# Nanobody substitutions at an alcohol dehydrogenase surface

The starting nanobody covered a surface of loops and helices on the iron-containing alcohol dehydrogenase of Moraxella atlantae, where exposed hydrophobic side chains lay among charged residues. All structures and outcomes described here were computed, and none was measured experimentally.

Target sequence, possibly a single domain: MSVIKSITSPMKFLIQANLLSQLGEYLKPYGKAGLLVCDPFILQKVQQDTEATFKEHNIQAVFSKFSGETTDDEINRLRAIMDDNNAEFVVGLGGGKTLDTAKAVAYYQKVPVIIIRCRKTTDFRRWI

Starting nanobody: EVQLVESGGGLVQAGGSLRLSCVASGIIIEDDILAWYRQPPGNERDWVATIVDDELFYADSVKGRFTVSRDNAKNTLYLQMNSLEPEDTATYYCWDEDHEIWGQGTLVTVSS

The two are predicted to dock like this:
């Protein structure tokens, strides 16, 4: 019961559109505290664009950049962050390795995971 | 047969410049999300820069000093590194997010 929702977005829509500014409304059914695991290059943008919507919906978000490799050490690091922050869900934002790590963390923590895949283009068949 | 090969690393004095290249073979990188990472001695791999379409992203520590670019005709990703500091000493890796492959790395050493 780890993966609740999966969204695939072209990177330019994620960066340039208002998708992130609405994320709080989208996440509110899953809890009041969450961990967001992000590709490093979008972390600052994600934090900035989600600030208002998370405040509006009373979501306590902790952000972590993905370190570049899916390892037991990385998974355990992120699980500790979840425990320290009483996180009730995980969001993965990025490419395949970031998303796999978010899924694994959510699996071991027994919480929902929301997947937002960032790709150069939307190839509909590749995501279905 | 698919690989990314970095080159251009070496020893350089603080304040100097280097340009790194990452040549792709077996894939076309033109529309891919491409990045540079670096691994300082004894530390974990850190993100440096990313190019997505026409947009460029940089870690705060390199912003204003490093420039990422690509040449689609040469199937090559570049990292221009200026005003190098000893803290920039690391093995530099290129990464193709869409094909999920790493290069083998090129060592940059910045002496004081």
């Amino acid at each position: 019961m780890s993966v609740i929702k999966s969204i695939t977005s072209p990177m330019k829509f994620l960066i340039q559109a208002n998708l992130l500014s609405q994320l709080g409304e989208y996440l509110k059914p899953y809890g009041k505290a969450g961990l967001l695991v992000c590709d490093p290059f979008i972390l600052q943008k994600v934090q900035q664009d989600t600030e208002a919507t998370f405040k509006e919906h009373n979501i306590q978000a902790v952000f972590s950049k993905f370190s570049g490799e899916t390892t037991d050490d990385e998974i355990n690091r992120l699980r500790a962050i979840m425990d320290d922050n009483n996180a009730e869900f995980v969001v993965g934002l990025g490419g395949g390795k970031t998303l796999d790590t978010a899924k694994a963390v959510a699996y071991y923590q027994k919480v929902p995971v929301i997947i937002i895949r960032c790709r150069k283009t939307t190839d509909f068949r590749r995501w279905i | 047969e698919v690989q990314l090969v970095e080159s251009g690393g070496g020893l350089v004095q603080a304040g100097g410049s280097l340009r790194l290249s990452c040549v792709a073979s077996g894939i076309i990188i033109e529309d891919d999300i491409l990045a540079w990472y670096r691994q300082p001695p004894g530390n974990e791999r850190d993100w440096v820069a990313t190019i997505v379409d026409d947009e460029l992203f940089y870690a705060d520590s390199v912003k204003g000093r490093f420039t990422v670019s690509r040449d689609n005709a040469k199937n090559t990703l570049y990292l221009q590194m200026n005003s190098l500091e000893p803290e920039d000493t690391a093995t530099y890796y290129c990464w193709d997010e869409d094909h999920e492959i790493w290069g083998q790395g090129t060592l940059v050493t910045v002496s004081s």

Numbering is sequential along each chain and follows no antibody scheme. Initially, binder Ile33, Trp47, Thr50, Val52 and Phe57 surrounded target Phe41, while binder Asp32 formed a salt bridge with target Lys120.

## 1. E97L, D98E and H99S

The predicted binding outcome for these CDR3 substitutions was a gain over the starting design, and all were carried forward. Binder Glu97 had hydrogen-bonded to the target Gly95 backbone but lay near target Asp39. Leucine removed that like-charge pairing and packed against target Phe41 and Cys118, plausibly a better match. Binder Glu98 only grazed target Lys120, where aspartate had packed, and position 99 made no steady contact either way. Individual contributions were not separated.

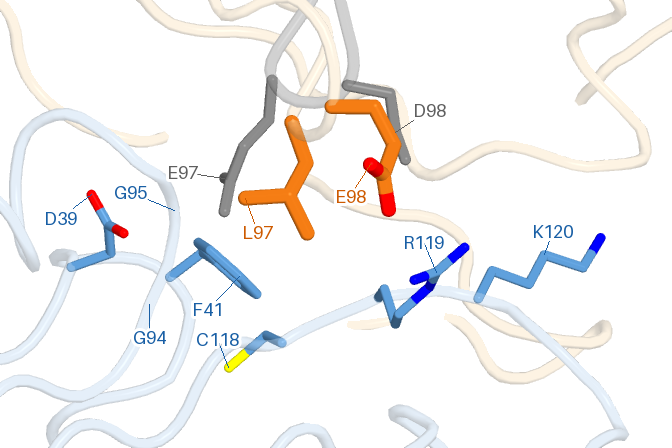
E97L and D98E near target Asp39, Phe41 and Lys120, with old side chains gray, new ones orange and target residues blue. Here and below, any dashes link polar atoms that lie close in one sampled model; the discussion ignores those that don't recur across predictions.

## 2. V52L, E55D and E100R

Once these substitutions were introduced, the predicted interaction weakened greatly, and no reliable pose emerged. In CDR2, Val52 had contacted target Met11 and Ile15, while Glu55 had brushed Ile15. In CDR3, Glu100 had hydrogen-bonded to the backbone of target Gly96 and Lys97. Arginine may have been poorly suited to that lysine's neighborhood.

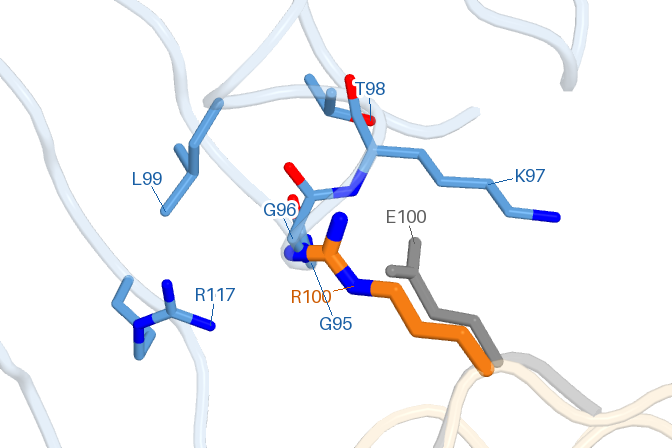
E100R near target Gly96 and Lys97, with the variant laid onto the earlier pose.

## 3. D32Q and I33Y

With these CDR1 substitutions, the modelled complex was weaker than the running best. Binder position 32 remained marginal to target Lys120 but lost its complementary charge. Tyr33 kept isoleucine's contact with target Met11 and added a hydrogen bond to the target Lys12 backbone. Binder Val52 and Glu100 lost packing, which may have outweighed that bond.

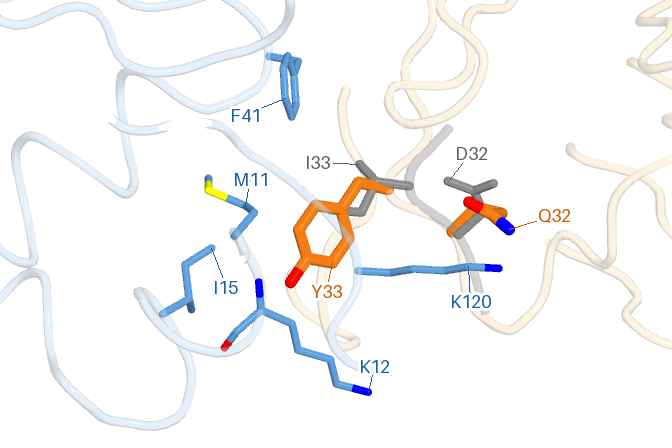
I33Y and D32Q near target Met11, Lys12 and Lys120, with the old binder laid onto the new pose.

## 4. E30W and V52R

Predicted affinity following these substitutions decreased sharply relative to the running best, leaving the binder's placement uncertain. Glu30 in CDR1 had no steady contact to lose. Arg52 put a long, charged side chain where valine had met hydrophobic target Met11 and Ile15, a possible mismatch that was not tested alone.

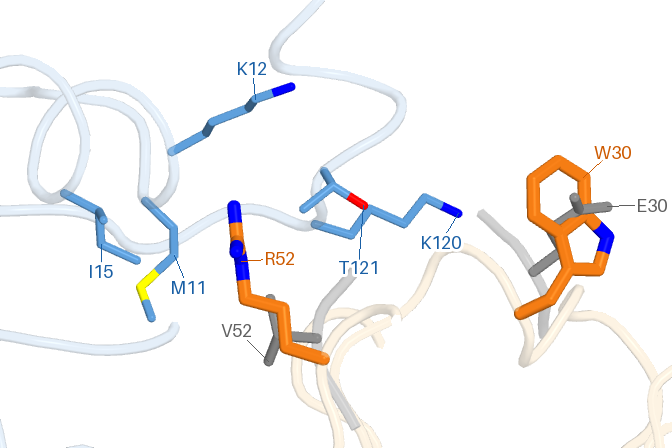
V52R and E30W near target Met11, Ile15 and Lys120.

## 5. I29V and E98D

The computed outcome for this pair was a loss against the running best, without a dependable pose. Ile29 in CDR1 had made no steady contact, and binder Glu98 had only skimmed target Cys118, Arg119 and Lys120. These sparse contacts did not explain the result.

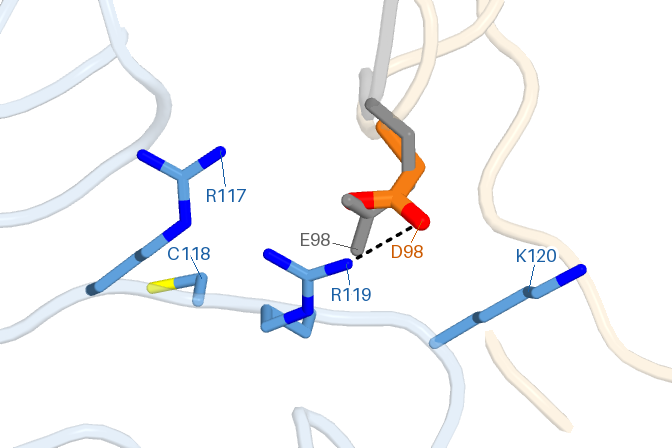
E98D near target Cys118, Arg119 and Lys120.

## 6. I28N, L97D and E98D

After these substitutions, the modelled interaction weakened greatly and could not be positioned confidently. Ile28 in CDR1 had lacked steady contact, and Glu98 had been peripheral. Binder Asp97 replaced leucine's packing on target Phe41 and Cys118 with an acid, possibly reviving the repulsion from target Asp39.

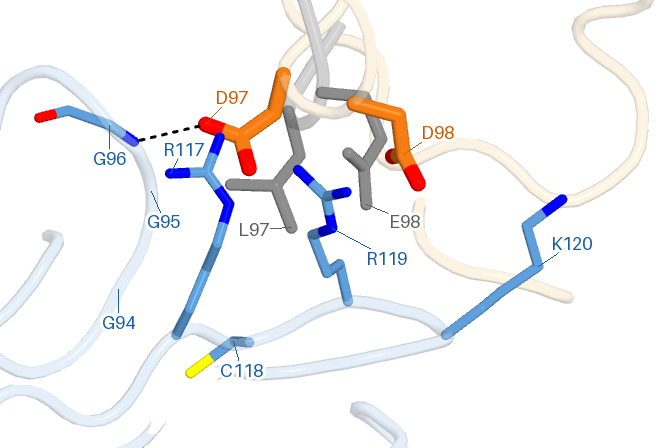
L97D and E98D near target Gly95, Cys118 and Lys120.

## 7. D31E and L97M

When these substitutions were introduced, the predicted complex was much weaker, with no trustworthy pose. Asp31 in CDR1 had lightly touched target Lys120, and binder Leu97 had rested on target Phe41 and Cys118. Both replacements preserved chemical character but added length, suggesting that shape mattered at one or both sites.

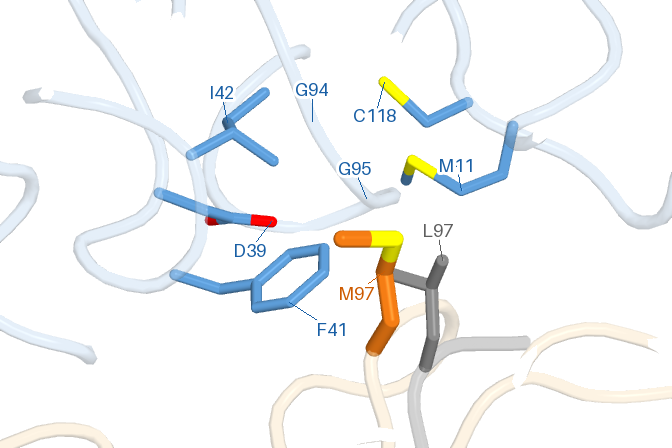
L97M near target Phe41 and Cys118.

## 8. I33W and T50M

Computed affinity following this pair fell far below that of the running best, and the binding geometry was unresolved. Binder Ile33 had packed against target Met11, while Thr50 in CDR2 had grazed target Phe41. The larger side chains may have crowded this patch.

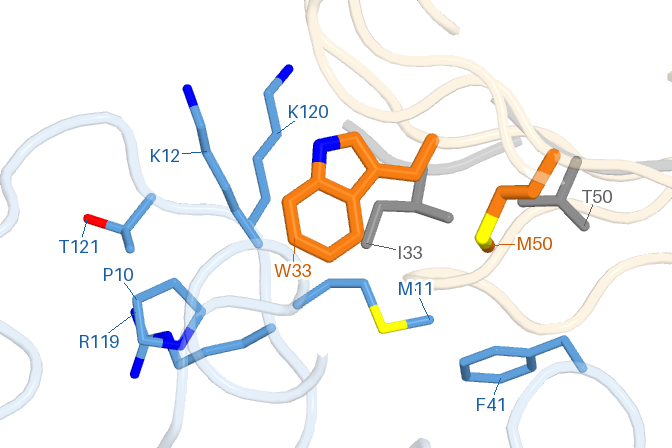
I33W and T50M near target Met11, Phe41 and Lys120.

## 9. E55W

The predicted outcome for E55W was a loss, and no convincing pose was found. Binder Glu55 had made only glancing contact with target Ile15, so lost contacts explained little. The bulky, rigid indole may have been difficult to accommodate.

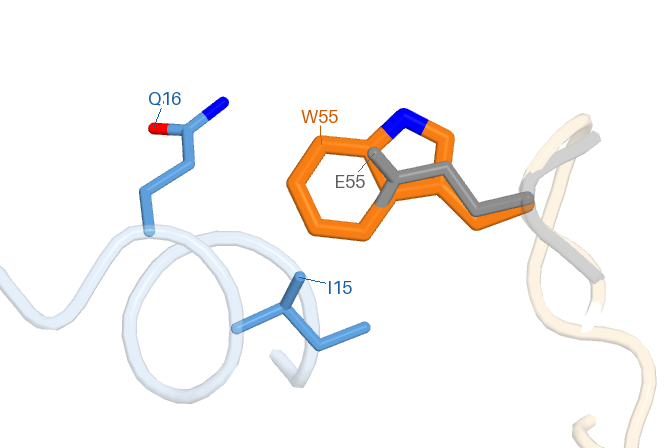
E55W near target Ile15 and Gln16, with the variant laid onto the earlier pose.

## 10. F57L

Once F57L was introduced in CDR2, the predicted interaction strengthened, and this variant became the running best. Binder Phe57 had packed against target Ile15, whereas leucine just reached target Phe41. The contacts did not account for the gain, although a smaller hydrophobic residue may have let the loop settle better.

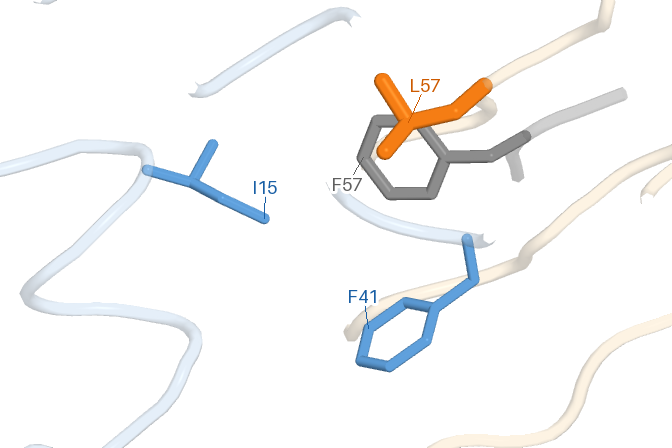
F57L near target Ile15 and Phe41.

## 11. D31T, T50N and W95D

With these substitutions, the modelled complex was much weaker and had no well-defined arrangement. Binder Asp31 had skirted target residues 120–122, and Thr50 had skirted target Phe41. Trp95 in CDR3 had packed directly against Phe41, so exchanging its aromatic surface for a charge was a plausible, though unisolated, cause.

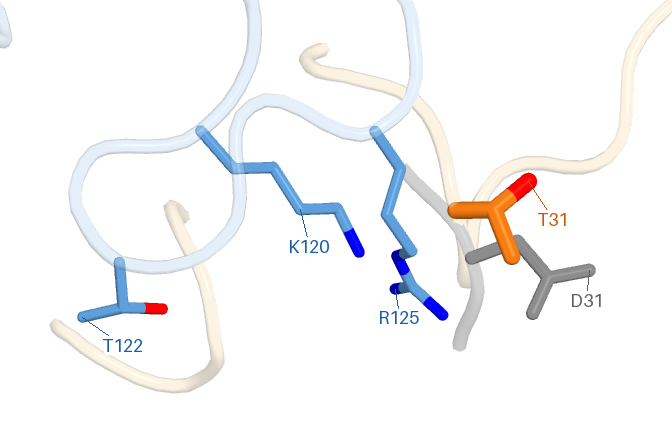
D31T near target Lys120, Thr122 and Arg125.

## 12. W95F, E98D and E100Q

Predicted affinity following these CDR3 substitutions decreased steeply against the running best, and the pose became unreliable. They shrank the ring that had met target Phe41, shortened the acid that had packed on target Lys120, and neutralized the acid beside target Gly96 and Lys97. Though individually conservative, together they may have loosened the loop's hold.

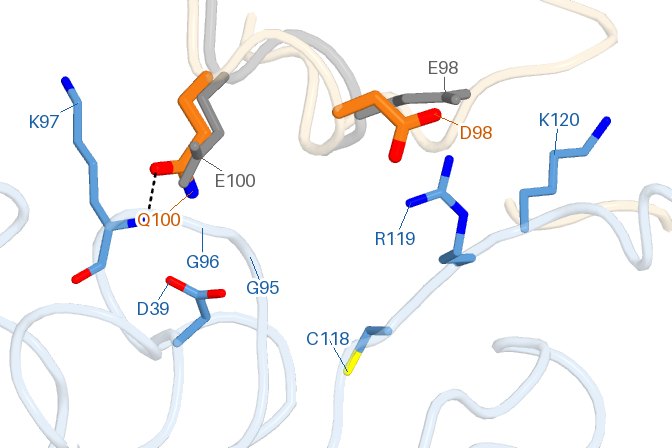
E100Q and E98D near target Gly96, Lys97 and Lys120.

## 13. V52A and E55M

The computed binding outcome for this CDR2 pair was a gain, and both were retained. Binder Ala52 contacted target Phe124, where valine had contacted Met11 and Ile15. Binder Met55 packed against target Lys45, Phe124 and Ile128, where glutamate had only brushed Ile15 and Gln16. Binder Thr50 also gained a hydrogen bond to the target Phe41 backbone. A small residue paired with a flexible hydrophobic one apparently allowed the loop to reseat, though neither was tested alone.

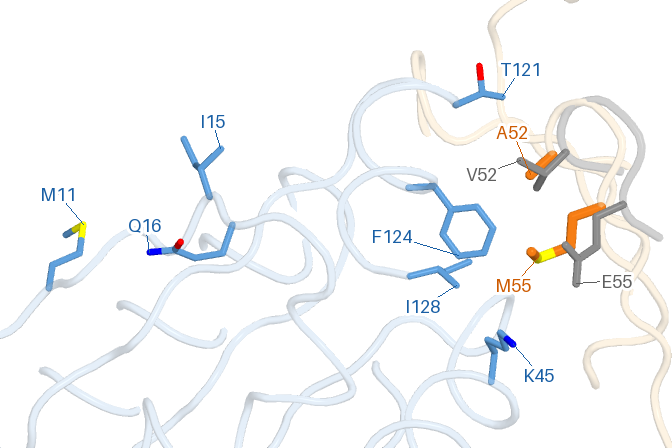
V52A and E55M near target Lys45, Phe124 and Ile128.

## 14. I33T

After I33T, the predicted interaction persisted essentially unaltered, and isoleucine was kept. Binder Ile33 had contacted target Phe41, Lys120, Thr121 and Phe124. Threonine retained Phe41 and picked up target Met11, as did binder Leu97. The new packing may have offset what was lost.

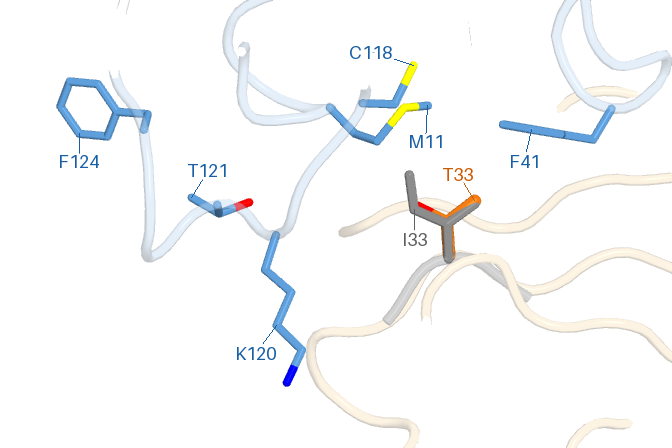
I33T near target Met11, Phe41 and Phe124.

## 15. L97V

When L97V was introduced, the modelled complex was tighter, giving a new running best. Valine kept leucine's contacts with target Phe41 and Arg119 but released Cys118. Binder Asp32 regained its salt bridge with target Lys120, Glu98 packed against target Arg119 and Lys120, and Glu100 no longer lay close to target Asp39. The shorter hydrophobic side chain probably helped by letting these acids reposition.

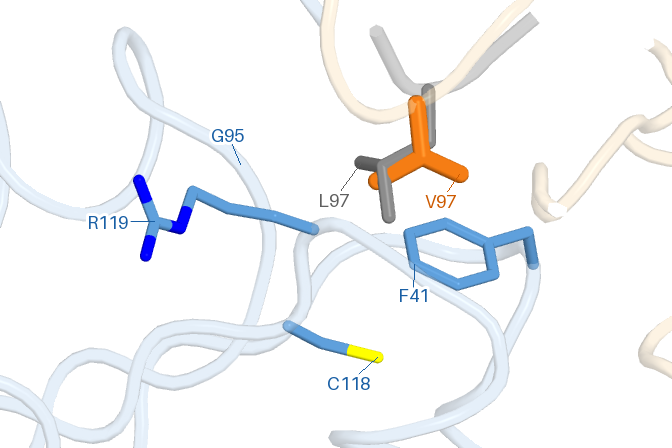
L97V near target Phe41, Cys118 and Arg119.

## 16. L57T

Predicted affinity following L57T decreased greatly relative to the running best. Binder Leu57 had lightly touched target Phe41, Ile42 and Lys45, whereas threonine made no steady contact. Binder Ile33 and Ala52 shifted toward target Met11, losing their respective packing on Lys120 and Thr121 and on Phe124. Despite its light contacts, leucine may have helped hold the binder in position.

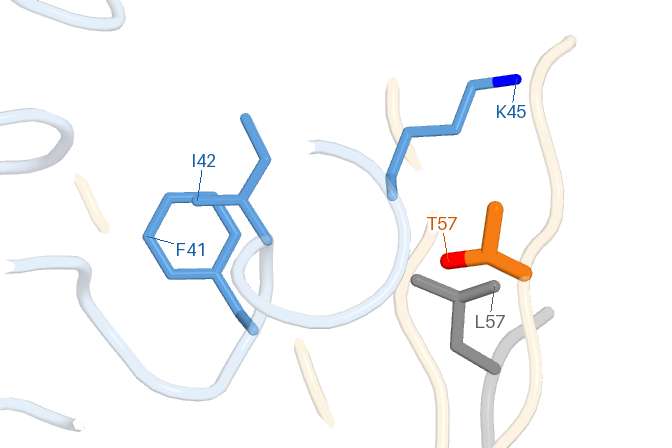
L57T near target Phe41, Ile42 and Lys45.

## 17. E98F

The predicted outcome for E98F was a large loss against the running best. Phenylalanine packed against target Cys118, Arg119 and Lys120 but could not reproduce glutamate's salt bridge with Lys120. Binder Asp32 lost its own bridge to that lysine, and Asp31 lost its backbone hydrogen bonds with target Thr121. Packing apparently could not replace this polar network.

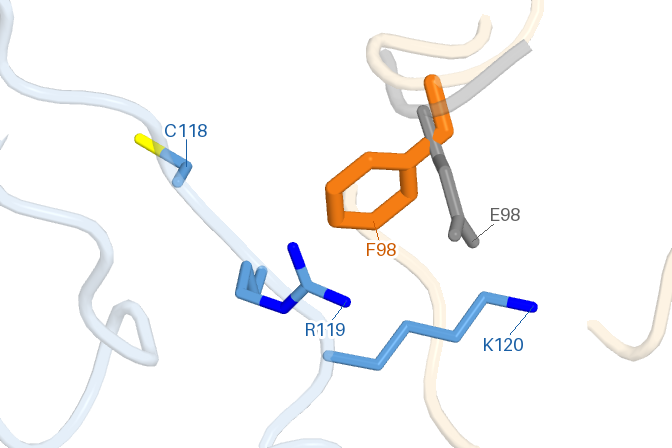
E98F near target Cys118, Arg119 and Lys120.

## Final design and target preferences

Variant 15 was the best overall, with a confidently modelled interface and far better predicted binding than the start. It carried V52A, E55M, F57L, E97V, D98E and H99S.

Final sequence: EVQLVESGGGLVQAGGSLRLSCVASGIIIEDDILAWYRQPPGNERDWVATIADDMLLYADSVKGRFTVSRDNAKNTLYLQMNSLEPEDTATYYCWDVESEIWGQGTLVTVSS

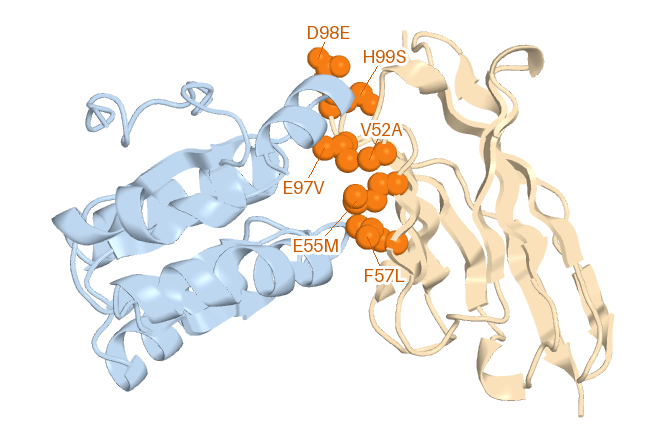
The final complex, with the target pale blue, the binder pale orange and side chains differing from the start as orange spheres.

The predictions favored hydrophobic packing around target Phe41, supplied by binder Ile33, Trp47, Trp95 and a compact Val97, with Tyr37 and Thr50 hydrogen-bonding to its backbone. Position 33 also tolerated threonine. In CDR2, they favored small Ala52 together with flexible Met55 against target Phe124, and leucine at 57 over phenylalanine or threonine.

Around that core, the models favored acids facing the target's basic residues: binder Asp32 and Glu98 at Lys120, Asp53 at Arg125, and Glu100 at the Lys97 backbone. Binder Asp31 added backbone hydrogen bonds with target Thr121.

The clearest changes to avoid, each predicted to weaken binding on its own, were tryptophan at binder position 55, threonine at 57 and phenylalanine at 98. Combined substitutions argued more tentatively against added bulk at 33, 50 and 52, acids at 95 and 97, and removal of the negative charge at 100.